# Antibody Fv design against UPF0235 protein IPJ05_13150

The site on UPF0235 protein IPJ05_13150, from an unclassified Nitrosomonas, posed a mixed chemical problem. Hydrophobic side chains from helices and strands lay among polar loops and acidic residues, so a binder had to cover nonpolar surface without stranding charges or hydrogen-bonding groups. All structures and outcomes described here were computed, and none was measured.

Target sequence: MNWCRLEDSGKLILSLYIQPGAKNTRFAGLHGDALKISLSAPPVEGKANKVLIRFLADCFQVAVKQVNIKRGKHSRYKIVEIEQSTINPSLFLESEPS

Starting Fv: VH: EVQLQESGPSLVKPSQTLSLTCSVTGDSITSGFWSWIRKFPGNKLEYMGYIRRERYKYYHPSLKSRISITRDTSKNQYYLQLNSVTTEDTATYYCARNGPVYWGQGTSVTVSS VL: DIVLTQSPATLSVTPGDSVSLSCRASQSVESFLHWYQQKSHESPRLLIKYAKVRLSGIPSRFSGSGSGTDFTLSINSVETEDFGMYFCQQLTDKSATFGGGTKLEIK

Numbering is sequential along each chain rather than by an antibody scheme, and residues with no chain label belong to the target. Each variant was built on, and compared with, the parent sequence, meaning the best design up to that point.

Variant 1. Light-chain T92G removed a CDR-L3 side chain that only grazed N88 and S90. The edit was computed to be favorable and entered the parent sequence. Glycine was equally peripheral, but light-chain F32 now reached N88 and light-chain K49 hydrogen-bonded to the S85 backbone, while a few other contacts lapsed. Removing the branched threonine may have let the loop settle differently.

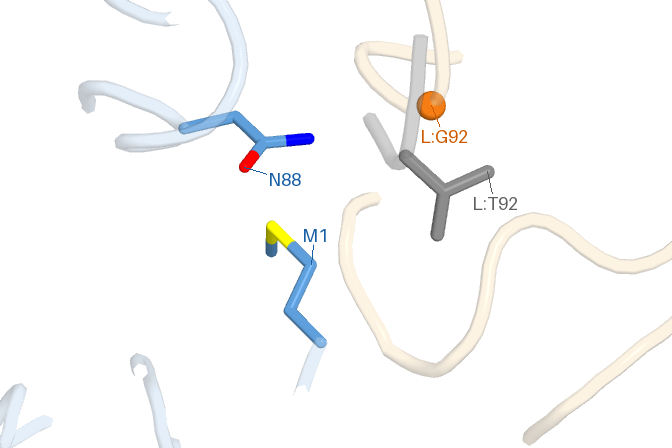
Light-chain T92G near target M1 and N88, with the old side chain gray, the new one orange and target residues blue. These views use one predicted model apiece and draw its polar contacts as dashes; some don't hold up in repeat predictions, and the text doesn't count them.

Variant 2. Light-chain F32W enlarged a CDR-L1 ring that lay against M1, N88 and P89. The modelled interface deteriorated, and the edit was dropped. Tryptophan added L6, L12 and I87 but left M1, and light-chain K49 lost its bond to S85. The larger ring touched more residues, though perhaps at a cost to the surrounding fit.

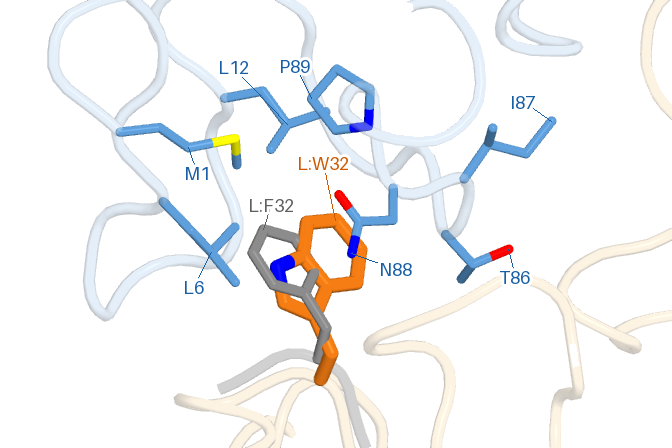
Light-chain F32W with target M1, L6, L12, I87, N88 and P89.

Variant 3. Light-chain F32W was combined with light-chain L91I and G92S. The phenylalanine had contacted M1, N88 and P89, the leucine's backbone had bonded to N88, and the glycine had skimmed N88 and S90. The set was computed to be favorable, and all three edits were kept. Tryptophan retained the old contacts and added C4 and L12, both CDR-L3 residues made backbone bonds to N88, and heavy-chain G32 paired with the D58 backbone. Since tryptophan alone had been unfavorable, its fit probably depended on the neighboring CDR-L3 residues.

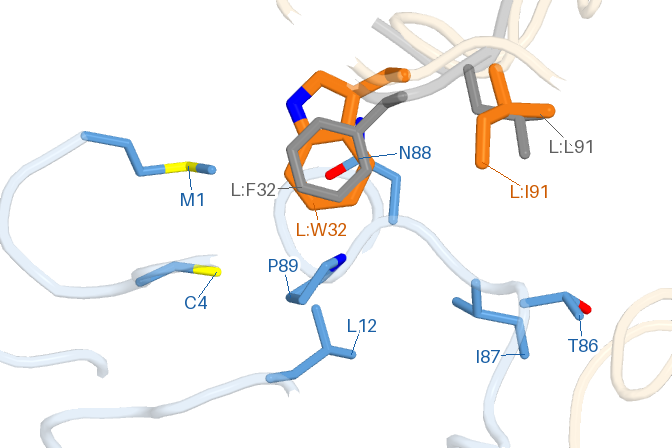
Light-chain F32W and L91I with target M1, C4, L12, N88 and P89.

Variant 4. Heavy-chain R97Y and P100S accompanied light-chain W32I. The arginine had packed against Q61 and bonded to its backbone, the proline had brushed Q61, Q84 and T86, and the tryptophan had covered M1, C4, L12, N88 and P89. The modelled interface deteriorated sharply, leaving the parent sequence in place. No reliable binding geometry emerged, so the loss could not be traced to particular contacts.

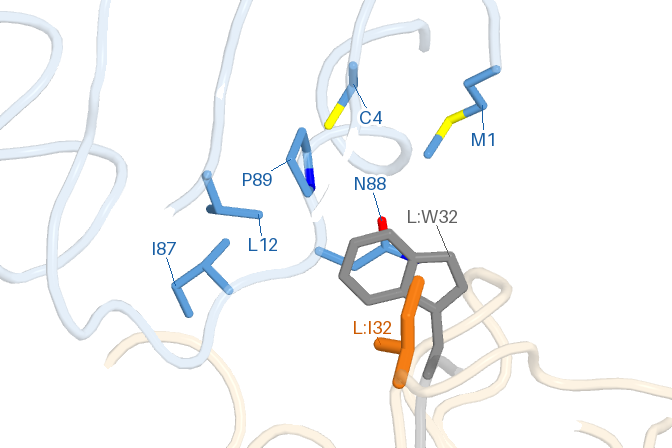
Light-chain W32I with target M1, C4, L12, N88 and P89.

Variant 5. Heavy-chain Y58N changed a residue with no lasting target contact, light-chain W32F shrank the ring over the M1/P89 patch, and light-chain S92T altered a residue whose backbone bonded to N88. Together they were computed to be strongly unfavorable and were discarded. Phenylalanine gained L6 but gave up C4 and L12, and threonine lost the N88 bond. This agreed with variant 1 in suggesting that threonine suited the loop poorly, although its share was not isolated.

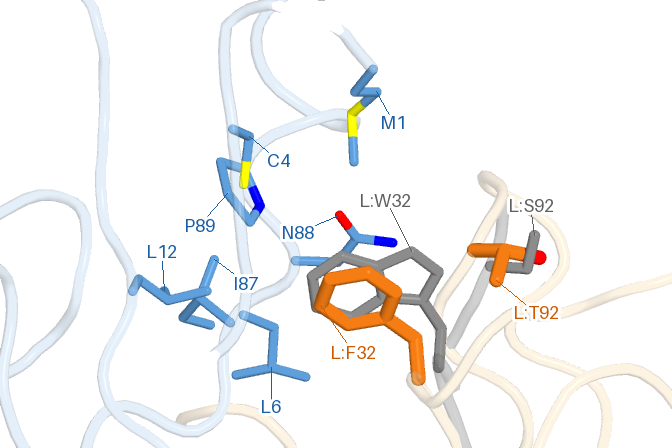
Light-chain W32F and S92T with target M1, C4, L6, L12, N88 and P89.

Variant 6. Light-chain I91V took one carbon from a residue that bonded to N88 through its backbone. The modelled interface deteriorated, so isoleucine stayed. Valine preserved that bond, while heavy-chain R97 lost its bond to the Q61 backbone. The local contacts did not explain the result.

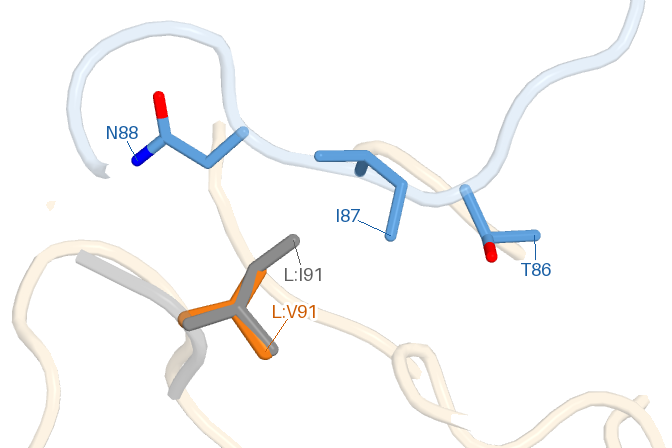
Light-chain I91V beside target T86, I87 and N88.

Variant 7. Heavy-chain N98Y was paired with light-chain W32F and D93S. The asparagine's backbone had bonded to T86, the tryptophan had spanned the M1/P89 patch, and the aspartate had barely met L91. This combination was computed to be unfavorable and was not kept. Tyrosine packed against I87 and its backbone bond moved to Q61, phenylalanine held only N88 and P89, and serine made no stable contact. Reduced coverage of the patch may have outweighed a new salt bridge from heavy-chain R52 to D58.

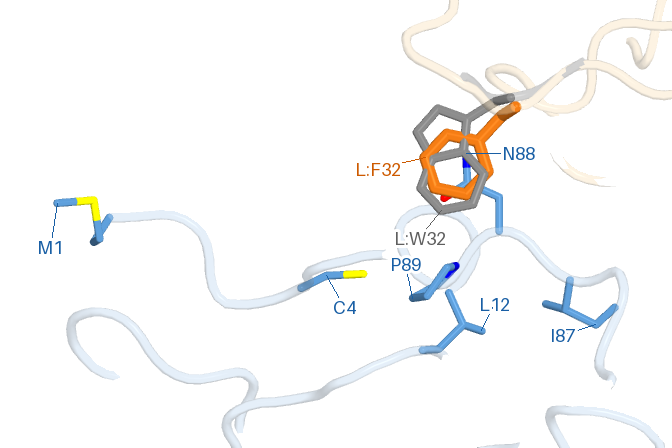
Light-chain W32F with target M1, C4, L12, N88 and P89.

Variant 8. Heavy-chain E54D shortened a side chain that grazed T25 and F55, and heavy-chain V101A trimmed one that rested on T86. Light-chain L55M replaced a residue with no persistent target contact. The modelled interface improved, and all three edits joined the parent sequence. Aspartate lay clear of the target, alanine nearly left T86, and methionine packed against it instead. Heavy-chain R52 also bonded to the E94 backbone, and heavy-chain R53 reached C59. Alanine may have made room for the flexible methionine, but no edit was tested alone.

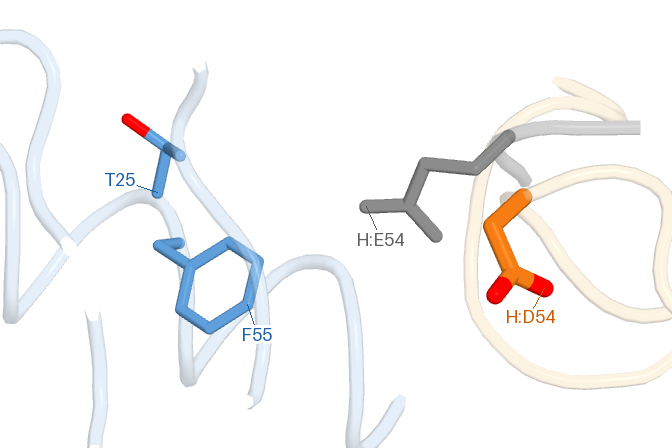
Heavy-chain E54D near target T25 and F55.

Variant 9. Heavy-chain R52F and N98Y were made with light-chain W32F. The arginine had bonded to the L91 and E94 backbones and lain against F92, the asparagine's backbone had bonded to T86, and the tryptophan had covered its patch. The modelled interface deteriorated greatly, and the set was rejected. Heavy-chain F52 touched only C59, heavy-chain Y98 met I87 and L91 and bonded to Q61, and light-chain F32 lacked C4 and L12. A phenyl ring cannot replace arginine's hydrogen bonds, which probably contributed.

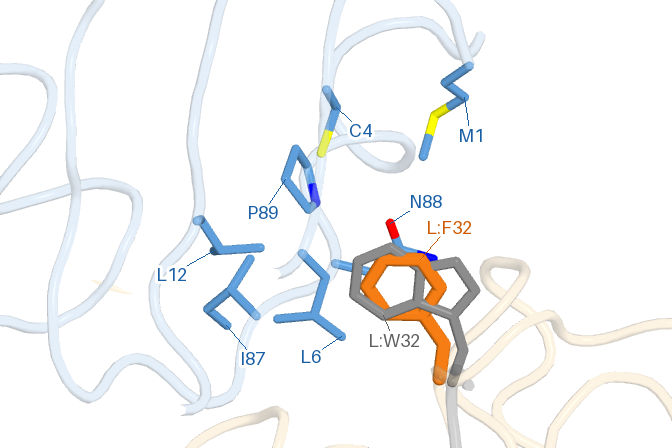
Light-chain W32F with target M1, C4, L6, L12, N88 and P89.

Variant 10. Heavy-chain S31I, G32H and R53I all faced the helix carrying D58. Serine had touched D58 and bonded to Q61, glycine had paired backbone to backbone with D58, and arginine had lain along F55 and C59. The edits were computed to be very unfavorable and were set aside. Heavy-chain I31 lost the Q61 bond, and heavy-chain I53 scarcely reached the helix. Histidine bonded to the D58 backbone and touched Q61, but its bulk may have prevented the close approach that glycine allowed.

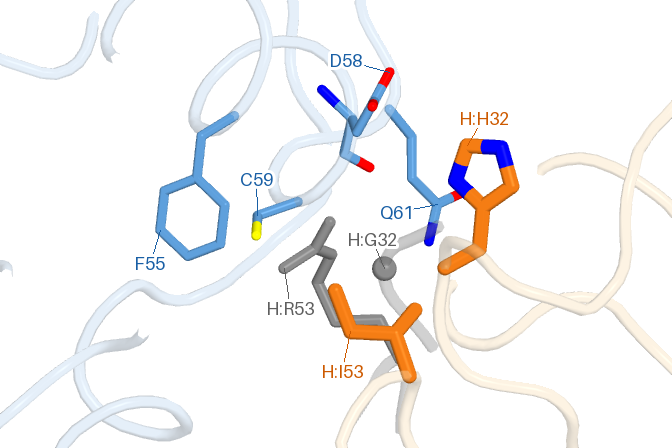
Heavy-chain G32H and R53I with target F55, D58, C59 and Q61.

Variant 11. Light-chain S92N exchanged one small polar residue for another at a position bonded to N88. The modelled interface was essentially unchanged, and serine was retained. Asparagine made the same bond, and because it came from the backbone, either side chain could apparently support it.

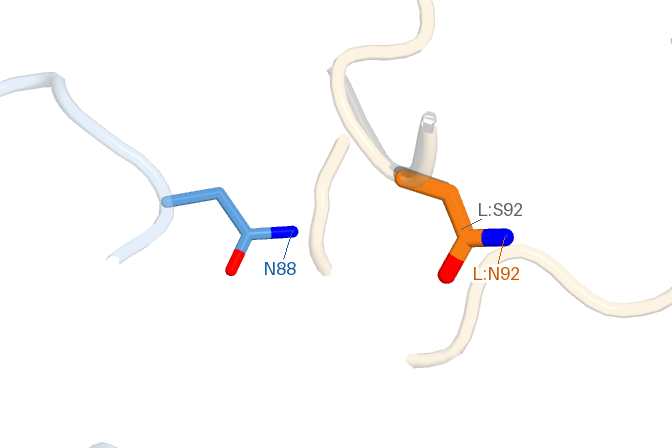
Light-chain S92N beside target N88.

Variant 12. Heavy-chain G32V and Y56F were combined with light-chain I91V. Glycine had paired with the D58 backbone, tyrosine had stretched across E94, S95 and E96, and isoleucine had both touched and bonded to N88. The modelled interface deteriorated severely, and nothing was carried forward. Heavy-chain V32 reached C59 and F92 but lost the D58 pairing, heavy-chain F56 left E94, and light-chain V91 kept only its bond. As in variant 10, adding a side chain at the glycine may have disturbed the fit against the helix.

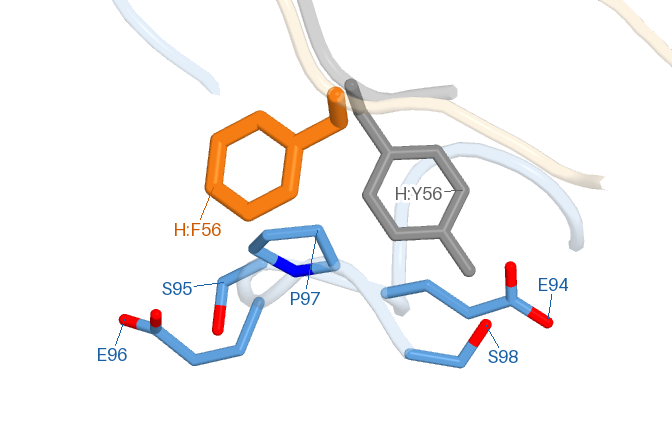
Heavy-chain Y56F with target E94, S95 and E96.

Variant 13. Heavy-chain R52I, at the residue bonded to the L91 and E94 backbones, came with light-chain K49E and Y50N. The lysine had bonded to the S85 backbone and touched T86. The tyrosine had covered L6, G10, L12, S85 and T86 and bonded to the S85 and I87 backbones. Computed to be highly unfavorable, the set was dropped. Isoleucine kept only F92, glutamate only T86, and asparagine only L6 and the S85 bond. Losing so many bonds to the target backbone was a likely cause.

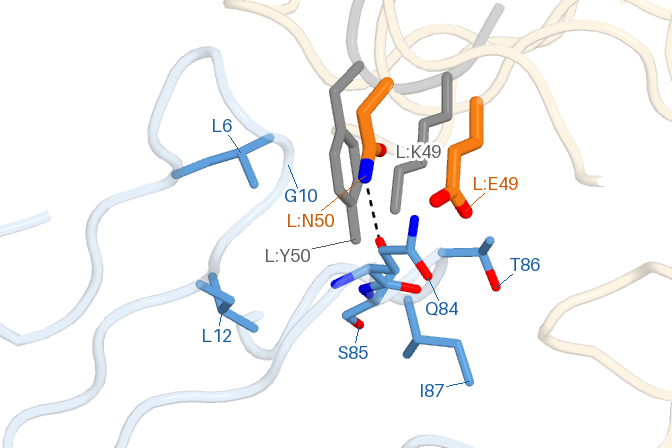
Light-chain Y50N and K49E with target L6, G10, L12, S85, T86 and I87.

Variant 14. Heavy-chain Y56D and G99N were made alongside light-chain V53A. Tyrosine had lain over E94 to E96, glycine's backbone had bonded to Q61 and T86, and valine had rested on S9 and G10. The modelled interface deteriorated, and the parent sequence stood. Asparagine bonded to F60, Q61 and T86 and packed against S85 and I87, but aspartate lost contact and alanine barely reached its loop. An acid facing two glutamates may have been repelled, offsetting the new bonds.

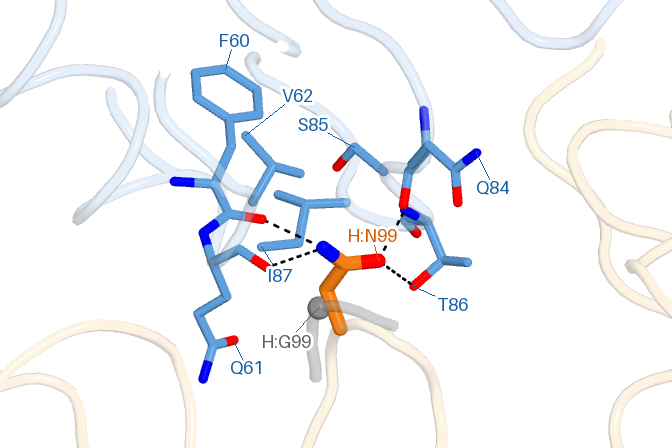
Heavy-chain G99N with target F60, Q61, S85, T86 and I87.

Variant 15. Heavy-chain K57Q changed a residue without stable target contact, while light-chain W32L and Y50I replaced the rings over the M1/P89 patch and the neighboring L6/T86 surface. The result was computed to be strongly unfavorable and was not adopted. Leucine touched only L6, and isoleucine only L6 and G10, without the bonds to S85 and I87. Hydrophobicity alone seemed a poor substitute for broad rings and tyrosine's hydrogen bonding.

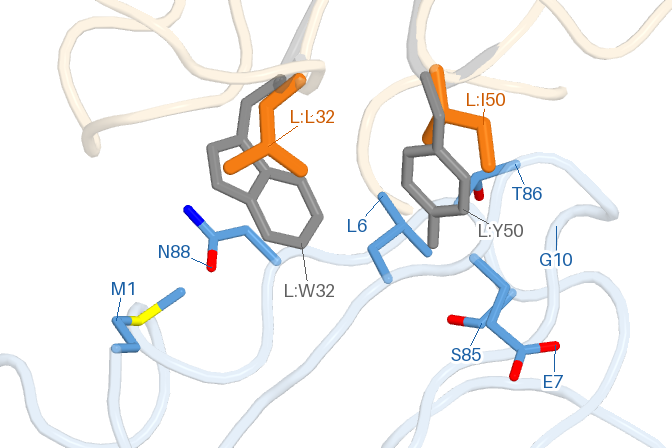
Light-chain Y50I and W32L with target M1, L6, G10, S85, T86 and N88.

Variant 16. Heavy-chain S31P and Y56P accompanied light-chain S92G. The heavy-chain serine had touched D58 and bonded to Q61, the tyrosine had covered E94 to E96, and the light-chain serine had bonded to N88. The edits were computed to be unfavorable and were discarded. The prolines kept only D58 and E96, respectively, and glycine lost the N88 bond. Heavy-chain R52 and R53 also shed contacts, suggesting that proline had reshaped CDR-H2.

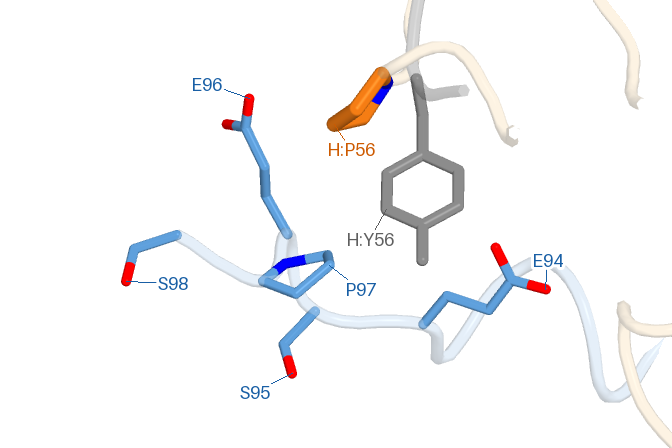
Heavy-chain Y56P with target E94, S95 and E96.

Variant 17. Heavy-chain N98Q and A101L enlarged two CDR-H3 residues, the first bonded to T86 through its backbone and the second grazing it. Light-chain W32S removed the ring from the M1/P89 patch. The modelled interface deteriorated drastically, and the edits were abandoned. The complex could not be placed with confidence, so crowding near T86 and an uncovered patch remained only possible explanations.

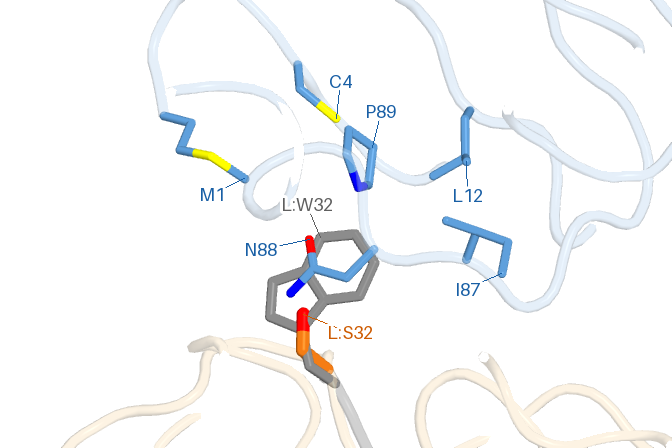
Light-chain W32S with target M1, C4, L12, N88 and P89.

Variant 18. Heavy-chain Y50R and R97Y were joined by light-chain Y50K. The heavy-chain tyrosine had skimmed E94, the arginine had packed against Q61, and the light-chain tyrosine had bridged the L6/L12 strands and the S85 to I87 loop. The set was computed to be very unfavorable and was rejected. Heavy-chain R50 formed a salt bridge with E94, and heavy-chain Y97 stayed on Q61. Lysine kept L6 and G10 and bonded to the G10 and S85 backbones, but lost L12, T86 and I87. The salt bridge apparently could not offset the losses.

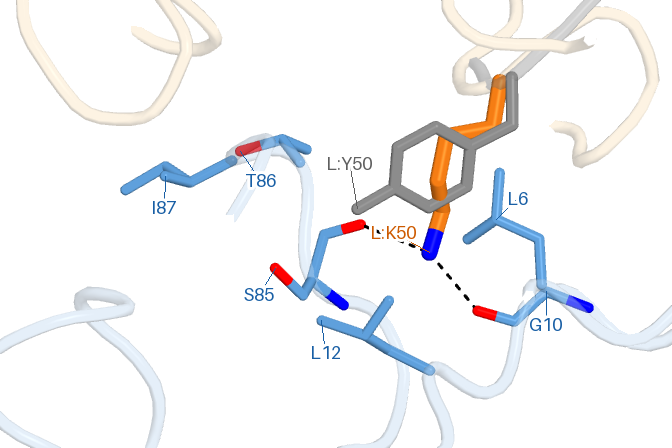
Light-chain Y50K with target L6, G10, L12, S85, T86 and I87.

The best design overall was variant 8, carrying heavy-chain E54D and V101A and light-chain F32W, L55M, L91I and T92S. Its interface was predicted with confidence and was computed to be far more favorable than the starting one.

Final Fv: VH: EVQLQESGPSLVKPSQTLSLTCSVTGDSITSGFWSWIRKFPGNKLEYMGYIRRDRYKYYHPSLKSRISITRDTSKNQYYLQLNSVTTEDTATYYCARNGPAYWGQGTSVTVSS VL: DIVLTQSPATLSVTPGDSVSLSCRASQSVESWLHWYQQKSHESPRLLIKYAKVRMSGIPSRFSGSGSGTDFTLSINSVETEDFGMYFCQQISDKSATFGGGTKLEIK

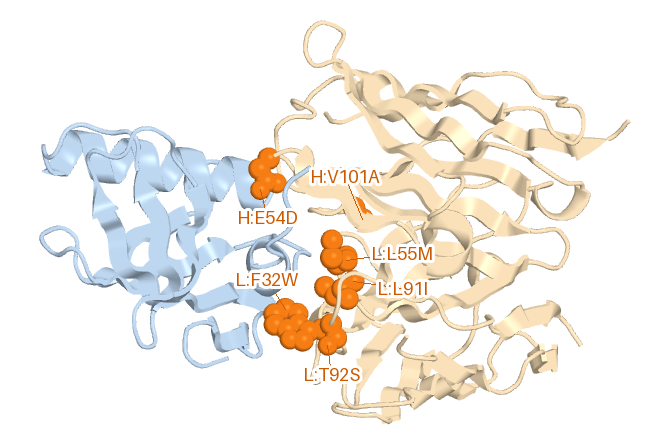
The final complex, with the target pale blue, the binder pale orange and side chains that differ from the start shown as orange spheres.

On the light-chain side, the predictions favored two broad aromatic residues over the target's hydrophobic surface. Light-chain Y50 covered L6 and L12 while bonding to the S85 and I87 backbones. Light-chain W32 covered M1, C4, L12 and P89, but was favored only in company with light-chain I91 and S92, whose backbones bonded to N88. Isoleucine was preferred to valine at light-chain position 91, and serine or asparagine served at light-chain position 92. Light-chain K49 and M55 met T86, while light-chain K52 and K94 paired with D8 and E94.

On the heavy-chain side, the predictions favored small residues, heavy-chain S31 and G32, against D58 and Q61, with CDR-H3 backbone bonds to Q61 and T86. Heavy-chain F33 covered I87, L91 and F92, heavy-chain R52 bonded to the L91 and E94 backbones, heavy-chain R53 reached F55 and C59, and heavy-chain Y56 lay along E94 to E96.

The predictions disfavored variants that removed either light-chain ring, added bulk at heavy-chain G32, made heavy-chain R52 hydrophobic, or put an acid or proline at heavy-chain Y56. Those edits came in combinations, so their individual costs remained uncertain. Overall, the models favored hydrophobic coverage that preserved hydrogen bonds to the target backbone.